The HPt domain-containing protein from Stappiaceae posed a problem of mixed chemistry. Its binding site combined a nonpolar patch of leucine, phenylalanine and a loop tryptophan with helical surfaces where acidic and basic side chains lay close together. A binder had to cover the patch while placing its own charges among neighbors of both signs.

Target sequence: MTDALKTKTAQLVAAYERRLDKDKSELVSSLAAVRNGNATNGFEIVRYIAHRLVGSAHLFGCDDLDLPARTVEKMVDCGADTSLIIQAVNKLVEQIDQSLLAGLEQPDWLDPHAD

Starting minibinder, 81 residues: SLIEKLKFAARYVVAGAEREEAGGGNPSIQRGVLEDAEIVVEIFLLMAGRFSEEDIRSLLKIFEAPIVKEAMRRVLERRRQ

The two are predicted to dock like this:
């Protein structure tokens, strides 16, 4: 991997880490909105963030986010009980925290050997 | 493979944008989808030289979606600055 490619890849990984942190904060805020009686809007935001995480996680080697995010998205779409959705969102938040604390590794597919 | 992961991410971004448009266009959600589209575009521009012509064509078809076109415009504008 050239130095320029390595630098750009690290910048993209860092940008994704910032997105995960923002997503975590928005999930927490949306649960607070649910508890304060704004459940429809809060769940719409939660569902959407979960949807985005399903789409992007494998791209950045965050495969452990896939199942928690799909669970949240499915529960909101199926109209699950609020307590079950909150539990699923808390699990997703915990998984995001674990990914951020561990630090995202450079994805293997960005390595020149992948060609 | 990178190409399949990128196509998957791109399709999810497009699906999310379409659902948000149908649901009334929440600005905070739309901004987040656009930012994810920008990440997909950045990876495409960084790695395009490694993709086959067929794979590029397949990606560009997904990139015809308005959200990805806007993301491309924003990424290219940012690179000029």
């Amino acid at each position: 991997m050239t130095d320029a490619l390595k630098t750009k890849t690290a910048q993209l990984v860092a940008a994704y880490e910032r997105r995960l942190d923002k997503d975590k904060s928005e999930l927490v805020s949306s649960l607070a909105a649910v508890r304060n009686g704004n459940a429809t809007n809060g769940f719409e935001i939660v569902r959407y963030i979960a949807h985005r995480l399903v789409g992007s996680a494998h791209l950045f080697g965050c495969d452990d986010l896939d199942l928690p995010a799909r669970t949240v998205e499915k529960m909101v779409d199926c109209g699950a009980d609020t307590s079950l959705i909150i539990q699923a969102v808390n699990k997703l938040v915990e998984q995001i925290d674990q990914s951020l604390l561990a630090g995202l590794e450079q994805p293997d597919w960005l390595d020149p050997h992948a060609d | 493979s990178l190409i399949e992961k990128l196509k998957f991410a791109a399709r999810y971004v497009v699906a999310g944008a379409e659902r948000e448009e149908a649901g009334g266009g929440n600005p905070s959600i739309q901004r987040g989808v656009l930012e994810d589209a920008e990440i997909v575009v950045e990876i495409f521009l960084l790695m395009a030289g490694r993709f086959s012509e067929e794979d590029i064509r397949s990606l560009l078809k997904i990139f015809e979606a308005p959200i990805v076109k806007e993301a491309m415009r924003r990424v290219l504008e940012r690179r000029r600055q």

Every structure here was computed, and every verdict on binding came from a prediction about the interface, not a measurement. The binder met the target mainly through its first two helices. All swaps were in the binder, and each mutant was built on, and compared with, the best design so far.

## Mutant 1: E20M/E42R

On helix 1, binder E20 sat near the like charge of target E44, while E42 on helix 2 rested against target L12. Swapping both left predicted affinity about the same, and the starting design stayed. M20 had no stable partner, R42 still touched target L12, and binder S28 gained a hydrogen bond to target E26. Any relief from repulsion may have been small, or offset by the other swap.

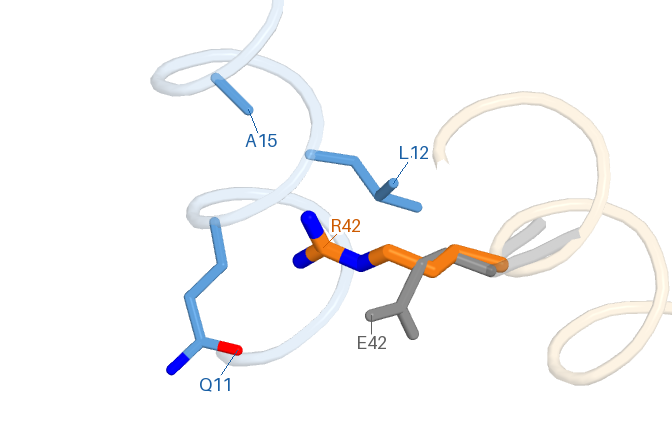
E42R, with the old side chain in gray, the new one in orange, and target Q11, L12 and A15 in blue. In every panel, a dashed line is a polar contact in that particular model; a bond that most other predictions lack is treated as absent in the text.

## Mutant 2: Y12R

Y12, on helix 1, lay against target H51, V54 and G55, with a backbone hydrogen bond to H51. Computed binding went up with arginine, and Y12R was carried forward. R12 kept those contacts, added hydrogen bonds to the side chain and backbone of H51, and formed a salt bridge with target E73, although binder G16 lost its bond to H51. In this background, arginine probably helped by combining a long stem for packing with a polar tip.

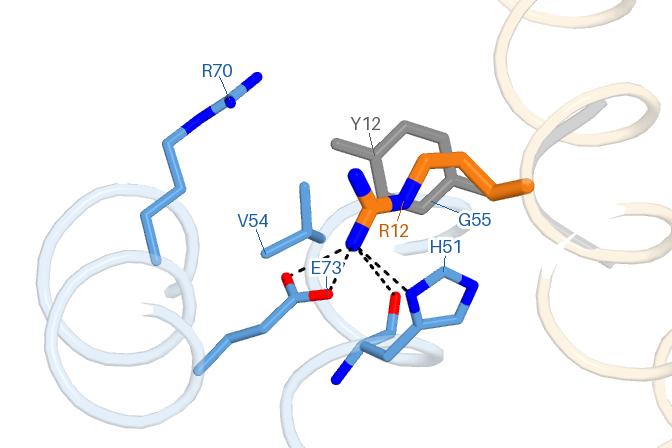
Y12R beside target H51, V54, G55, R70 and E73.

## Mutant 3: R12S

Serine replaced the arginine that spanned target H51, V54 and G55 and paired with E73. Predicted affinity was lower, so R12 remained. S12 still hydrogen-bonded to H51, but the packing and salt bridge were gone, suggesting that this design drew some benefit from the longer side chain.

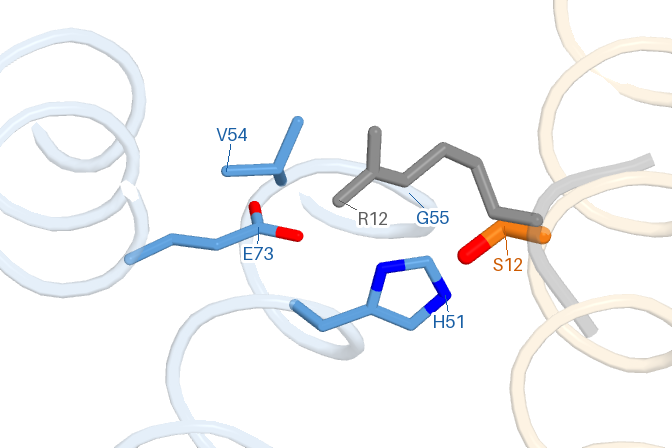
R12S with target H51, V54, G55 and E73.

## Mutant 4: G16P

G16, one turn along helix 1, only grazed target H51. With proline there, computed binding went down sharply, and the swap was dropped. P16 pressed against target Y48 and H51. Binder R19 lost its salt bridge to target D77, while binder E35 gained one to target K22. Proline cannot donate a helical backbone hydrogen bond, so it may have distorted the helix as well as crowding a close approach.

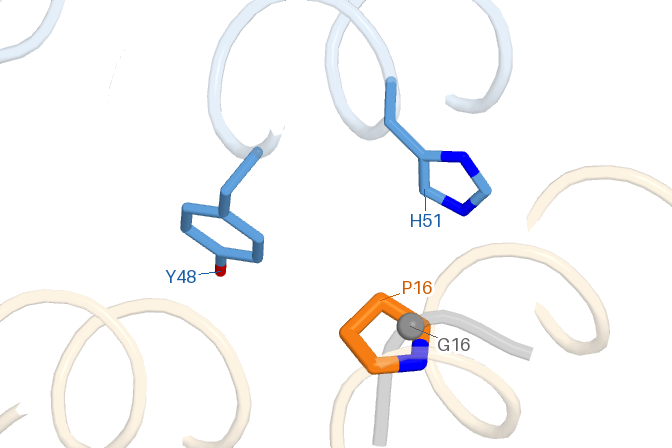
G16P next to target Y48 and H51.

## Mutant 5: D36P

From helix 2, D36 formed salt bridges with target R19 and R52 and a hydrogen bond with Y48. The proline mutant had lower predicted affinity and was set aside. P36 touched R52 but made none of those polar bonds, and binder I29 and V33 lost their hold on Y48. New contacts on helix 1 evidently did not compensate. Either the missing charge or a strained helix could have been responsible.

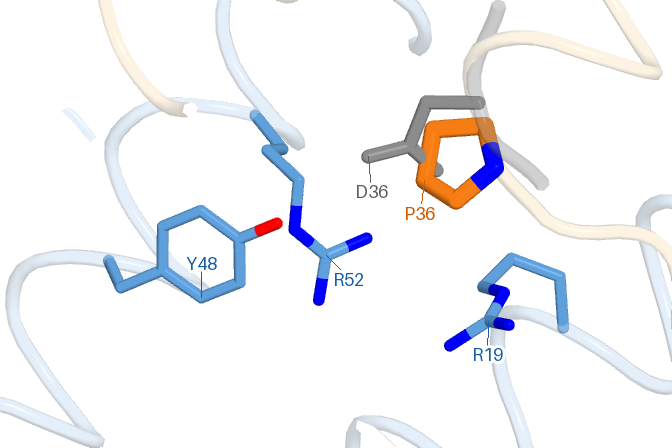
D36P among target R19, Y48 and R52.

## Mutant 6: V33R

V33, on helix 2, leaned on target Y48 and made a backbone hydrogen bond to it. Arginine sent computed binding down, so valine stayed. R33 preserved both contacts but brought its positive charge close to target R47, and binder K5 slipped off target L59. Repulsion on this basic stretch of the target was a plausible cause.

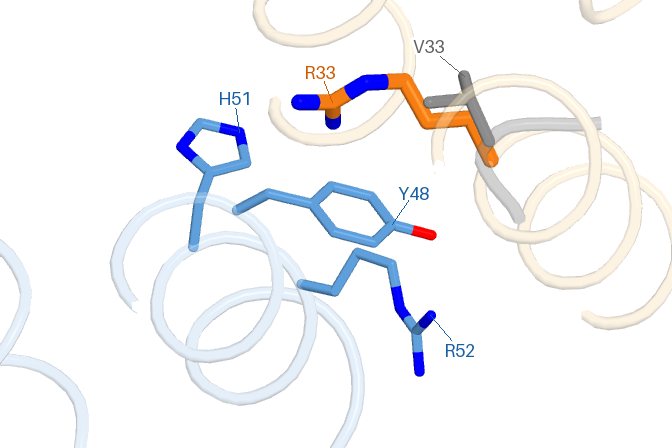
V33R near target Y48, H51 and R52.

## Mutant 7: E35F/I43M

Both swaps fell on helix 2, where E35 formed a salt bridge with target R19 and I43 nestled against target L59, F60 and W109. Predicted affinity was lower for the pair, and neither was kept. F35 touched R19 without pairing with its charge, M43 retained the nonpolar partners, and binder L46 reached target T9. The lost salt bridge or methionine's greater flexibility may have mattered, but their effects could not be separated.

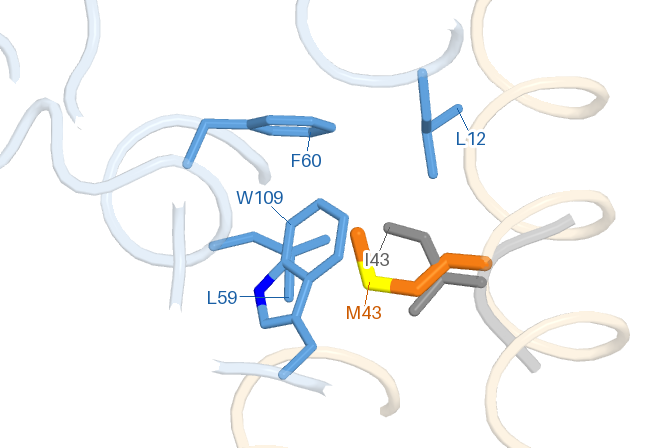
I43M with target L12, L59, F60 and W109.

## Mutant 8: F8E

The ring of F8, on helix 1, covered target V54 and G55. When glutamate took its place, computed binding went down, and F8 was retained. E8 found no lasting contact, binder K5 left target L59, and binder R12 came near the like charge of target R70. Glycine leaves a flat patch of helix exposed, which an aromatic ring probably covered better than a carboxylate could.

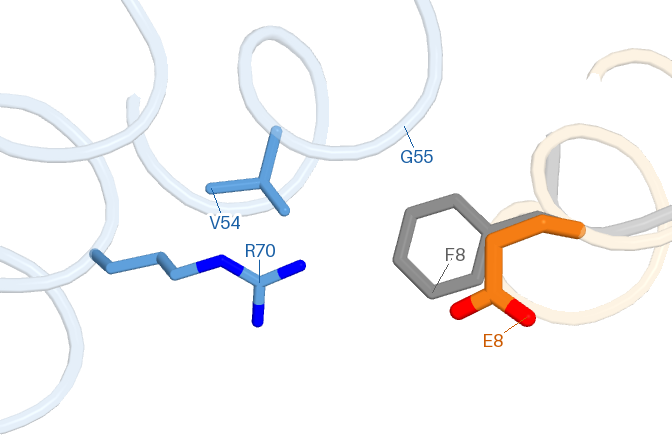
F8E beside target V54, G55 and R70.

## Mutant 9: I29A

I29, early in helix 2, touched target E44, I45 and Y48. Trimming it to alanine made little difference to predicted affinity, and the best design so far stood. A29 reached only Y48, which gained a hydrogen bond from binder S28 and lost the one from binder V33. Binder E20 also no longer sat near target E44. Isoleucine's extra packing was perhaps dispensable, or balanced by these shifts.

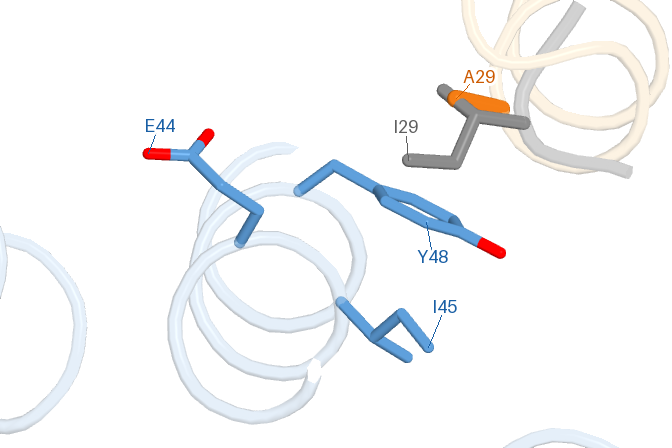
I29A against target E44, I45 and Y48.

## Mutant 10: R12G

This swap removed the helix 1 side chain that lay across target H51, V54 and G55 and bridged to E73. Predicted affinity was far lower, and arginine stayed. G12 kept only the backbone hydrogen bond to H51, while binder E35 gained a salt bridge to target K22. The drop exceeded that with serine, possibly because glycine both gave up the remaining side-chain bond and loosened the helix.

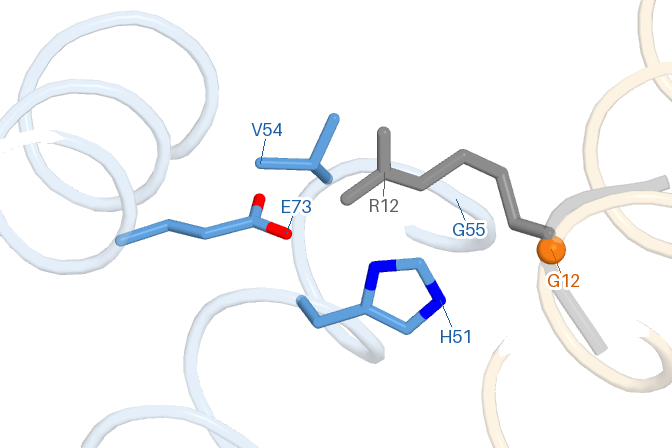
R12G with target H51, V54, G55 and E73.

## Mutant 11: S28R

S28, near the start of helix 2, made only glancing contact with target E26. Computed binding went up, and S28R joined Y12R in the best design so far. R28 formed a salt bridge with E26 and lay along both E26 and target I45. Binder N26 also gained a hydrogen bond to target E44, though binder E42 left target L12. Arginine's length and charge likely let it engage an acid that serine could scarcely reach.

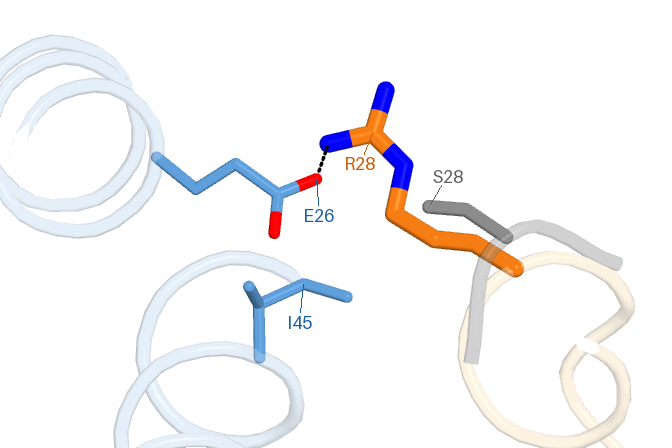
S28R next to target E26 and I45.

## Mutant 12: I39E/M47I

Farther along helix 2, I39 rested on target F60, and M47 on target W109 and L110. Together the swaps gave higher predicted affinity, and both were carried forward. E39 kept the F60 contact and added a salt bridge to target R19, while I47 touched only W109. Binder E42 and L46 picked up target L12 and T9, respectively, but binder L6 and A9 left target L59, and R12 lost its bond to the backbone of target H51. Glutamate may have suited the border between nonpolar and basic surface, although neither swap was tested alone.

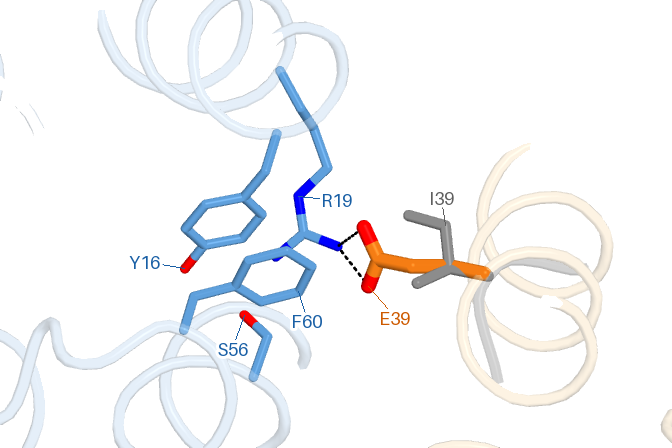
I39E among target Y16, R19, S56 and F60.

## Mutant 13: F8Y

Tyrosine added a hydroxyl to the helix 1 ring lying over target V54 and G55. Computed binding held about level, and the swap was not adopted. Y8 kept the packing and hydrogen-bonded to target R70, while binder N26 lost a bond to target N41. Taken with F8E, this suggested that the ring was the useful feature.

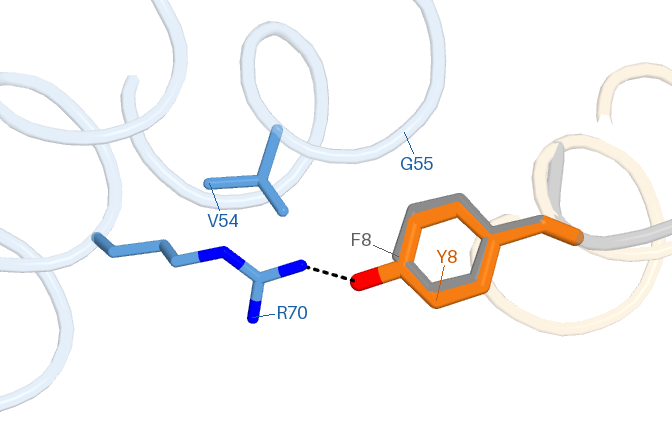
F8Y with target V54, G55 and R70.

## Mutant 14: I43V

I43, on helix 2, sat in the patch formed by target L59, F60 and W109. Predicted affinity was much the same with valine, so isoleucine remained. V43 reached the same partners, and contacts gained elsewhere included a salt bridge from binder E35 to target R52. The patch apparently accepted a slightly smaller branched side chain.

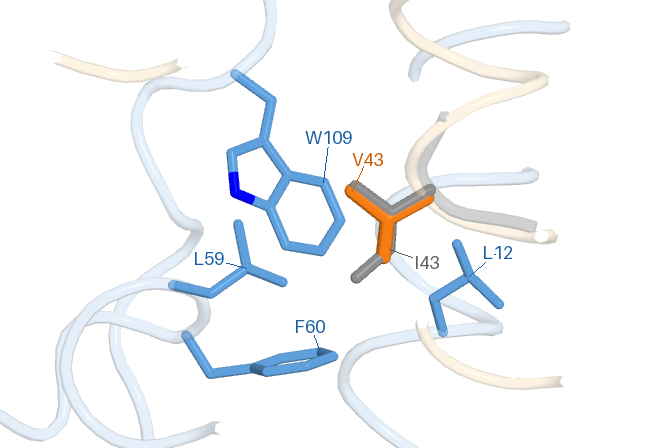
I43V against target L12, L59, F60 and W109.

## Mutant 15: V33I

V33 met target Y48 through packing and a backbone hydrogen bond. Enlarging it to isoleucine left computed binding essentially unchanged, and valine was kept. I33 made the same contacts, and nothing else shifted. Unlike arginine, it brought no charge toward target R47, which may be why it was tolerated.

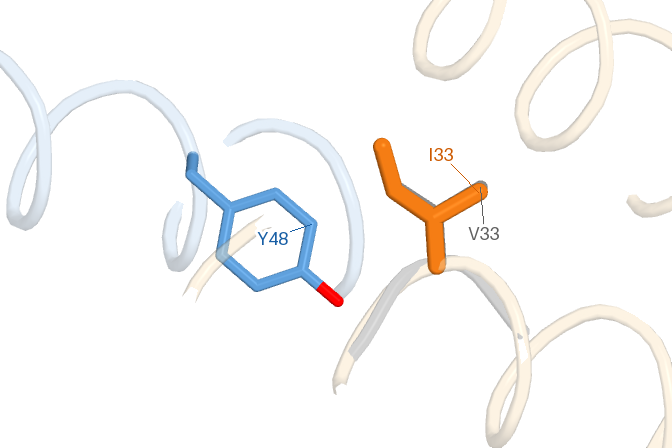
V33I beside target Y48.

## Mutant 16: R12E

Binder R12 still touched target H51, V54 and G55 and paired with E73, but now also lay near target R70. Reversing its charge produced about the same predicted affinity, and R12 stayed. E12 kept the backbone bond to H51 and packed against H51 and G55, giving up V54 and the salt bridge. Losing the attraction to E73 may have been balanced by removing the repulsion from R70.

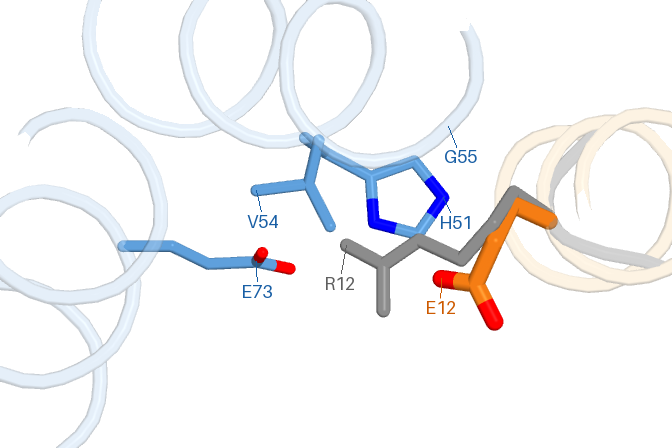
R12E near target H51, V54, G55 and E73.

## Mutant 17: E35W/L46Y

On helix 2, E35 now only brushed target R52, while L46 lay against target L5, K8, T9 and W109. Computed binding went down with the two aromatics, and both were discarded. W35 rested on target R19. Y46 kept leucine's partners, added target L110, and hydrogen-bonded to T9 and the backbone of L5. However, binder E39 lost its salt bridge to target R19, and binder V33 its bond to target Y48. The added bulk may have disrupted more than it supplied, though neither swap could be singled out.

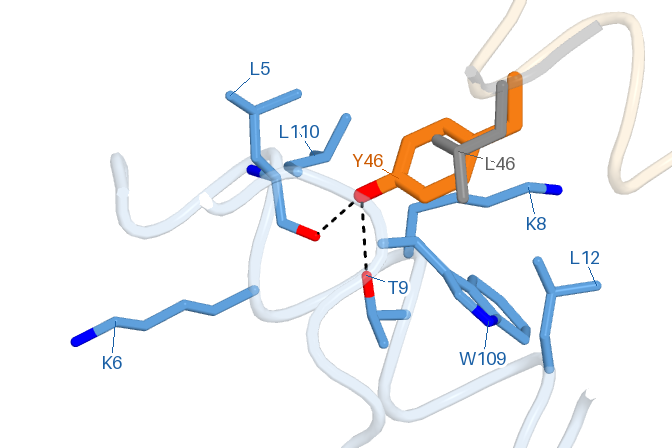
L46Y among target L5, K8, T9, W109 and L110.

## Mutant 18: R12S

Serine again replaced the arginine that contacted target H51, V54, G55 and E73, this time with S28R/I39E/M47I present. Predicted affinity was about level, and the swap was not kept. S12 made only hydrogen bonds to H51, just as in mutant 3, so its own contacts did not explain the different outcome. Arginine may have been worth less once it lay near target R70, or helix 2 may have carried more of the interface.

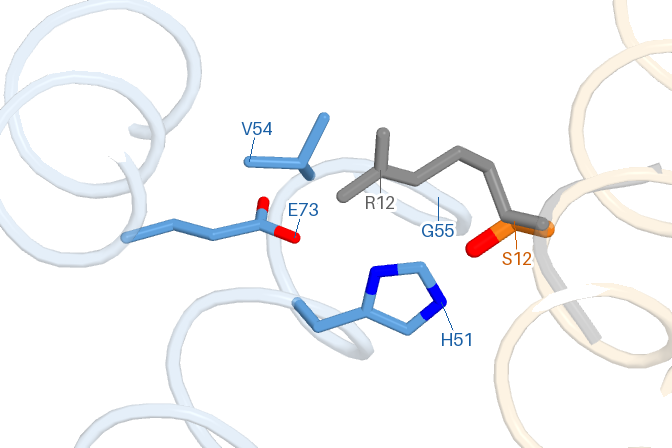
R12S alongside target H51, V54, G55 and E73.

## The overall best and what the target favored

The best design was mutant 12, which carried Y12R/S28R/I39E/M47I and had far higher predicted affinity than the start.

Final sequence: SLIEKLKFAARRVVAGAEREEAGGGNPRIQRGVLEDAEEVVEIFLLIAGRFSEEDIRSLLKIFEAPIVKEAMRRVLERRRQ

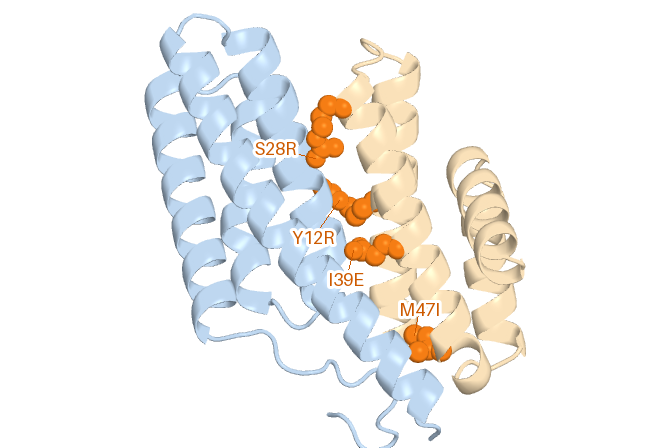
The whole final complex, with the target in pale blue, the binder in pale orange, and side chains that differ from the start as orange spheres.

On binder helix 1, the predictions favored an aromatic ring at position 8, over target V54 and G55. Arginine at 12 engaged target H51 and E73, but its advantage depended on context, since glutamate and serine did about as well once helix 2 had changed.

On helix 2, they favored arginine at 28, facing target E26, and acids at 36 and 39, facing the basic area around target R19 and R52, although E39 was only assessed together with I47. Valine or isoleucine served at 33, against target Y48, and at 43, against target L59, F60 and W109. Binder L46 and I47 extended that nonpolar cover, while position 29 tolerated alanine.

The predictions disfavored proline at binder positions 16 and 36, glycine at 12, glutamate at 8 and arginine at 33, along with both double swaps that put an aromatic at 35. Overall, they favored intact helices, compact nonpolar side chains on the central patch, and complementary charges around its edge.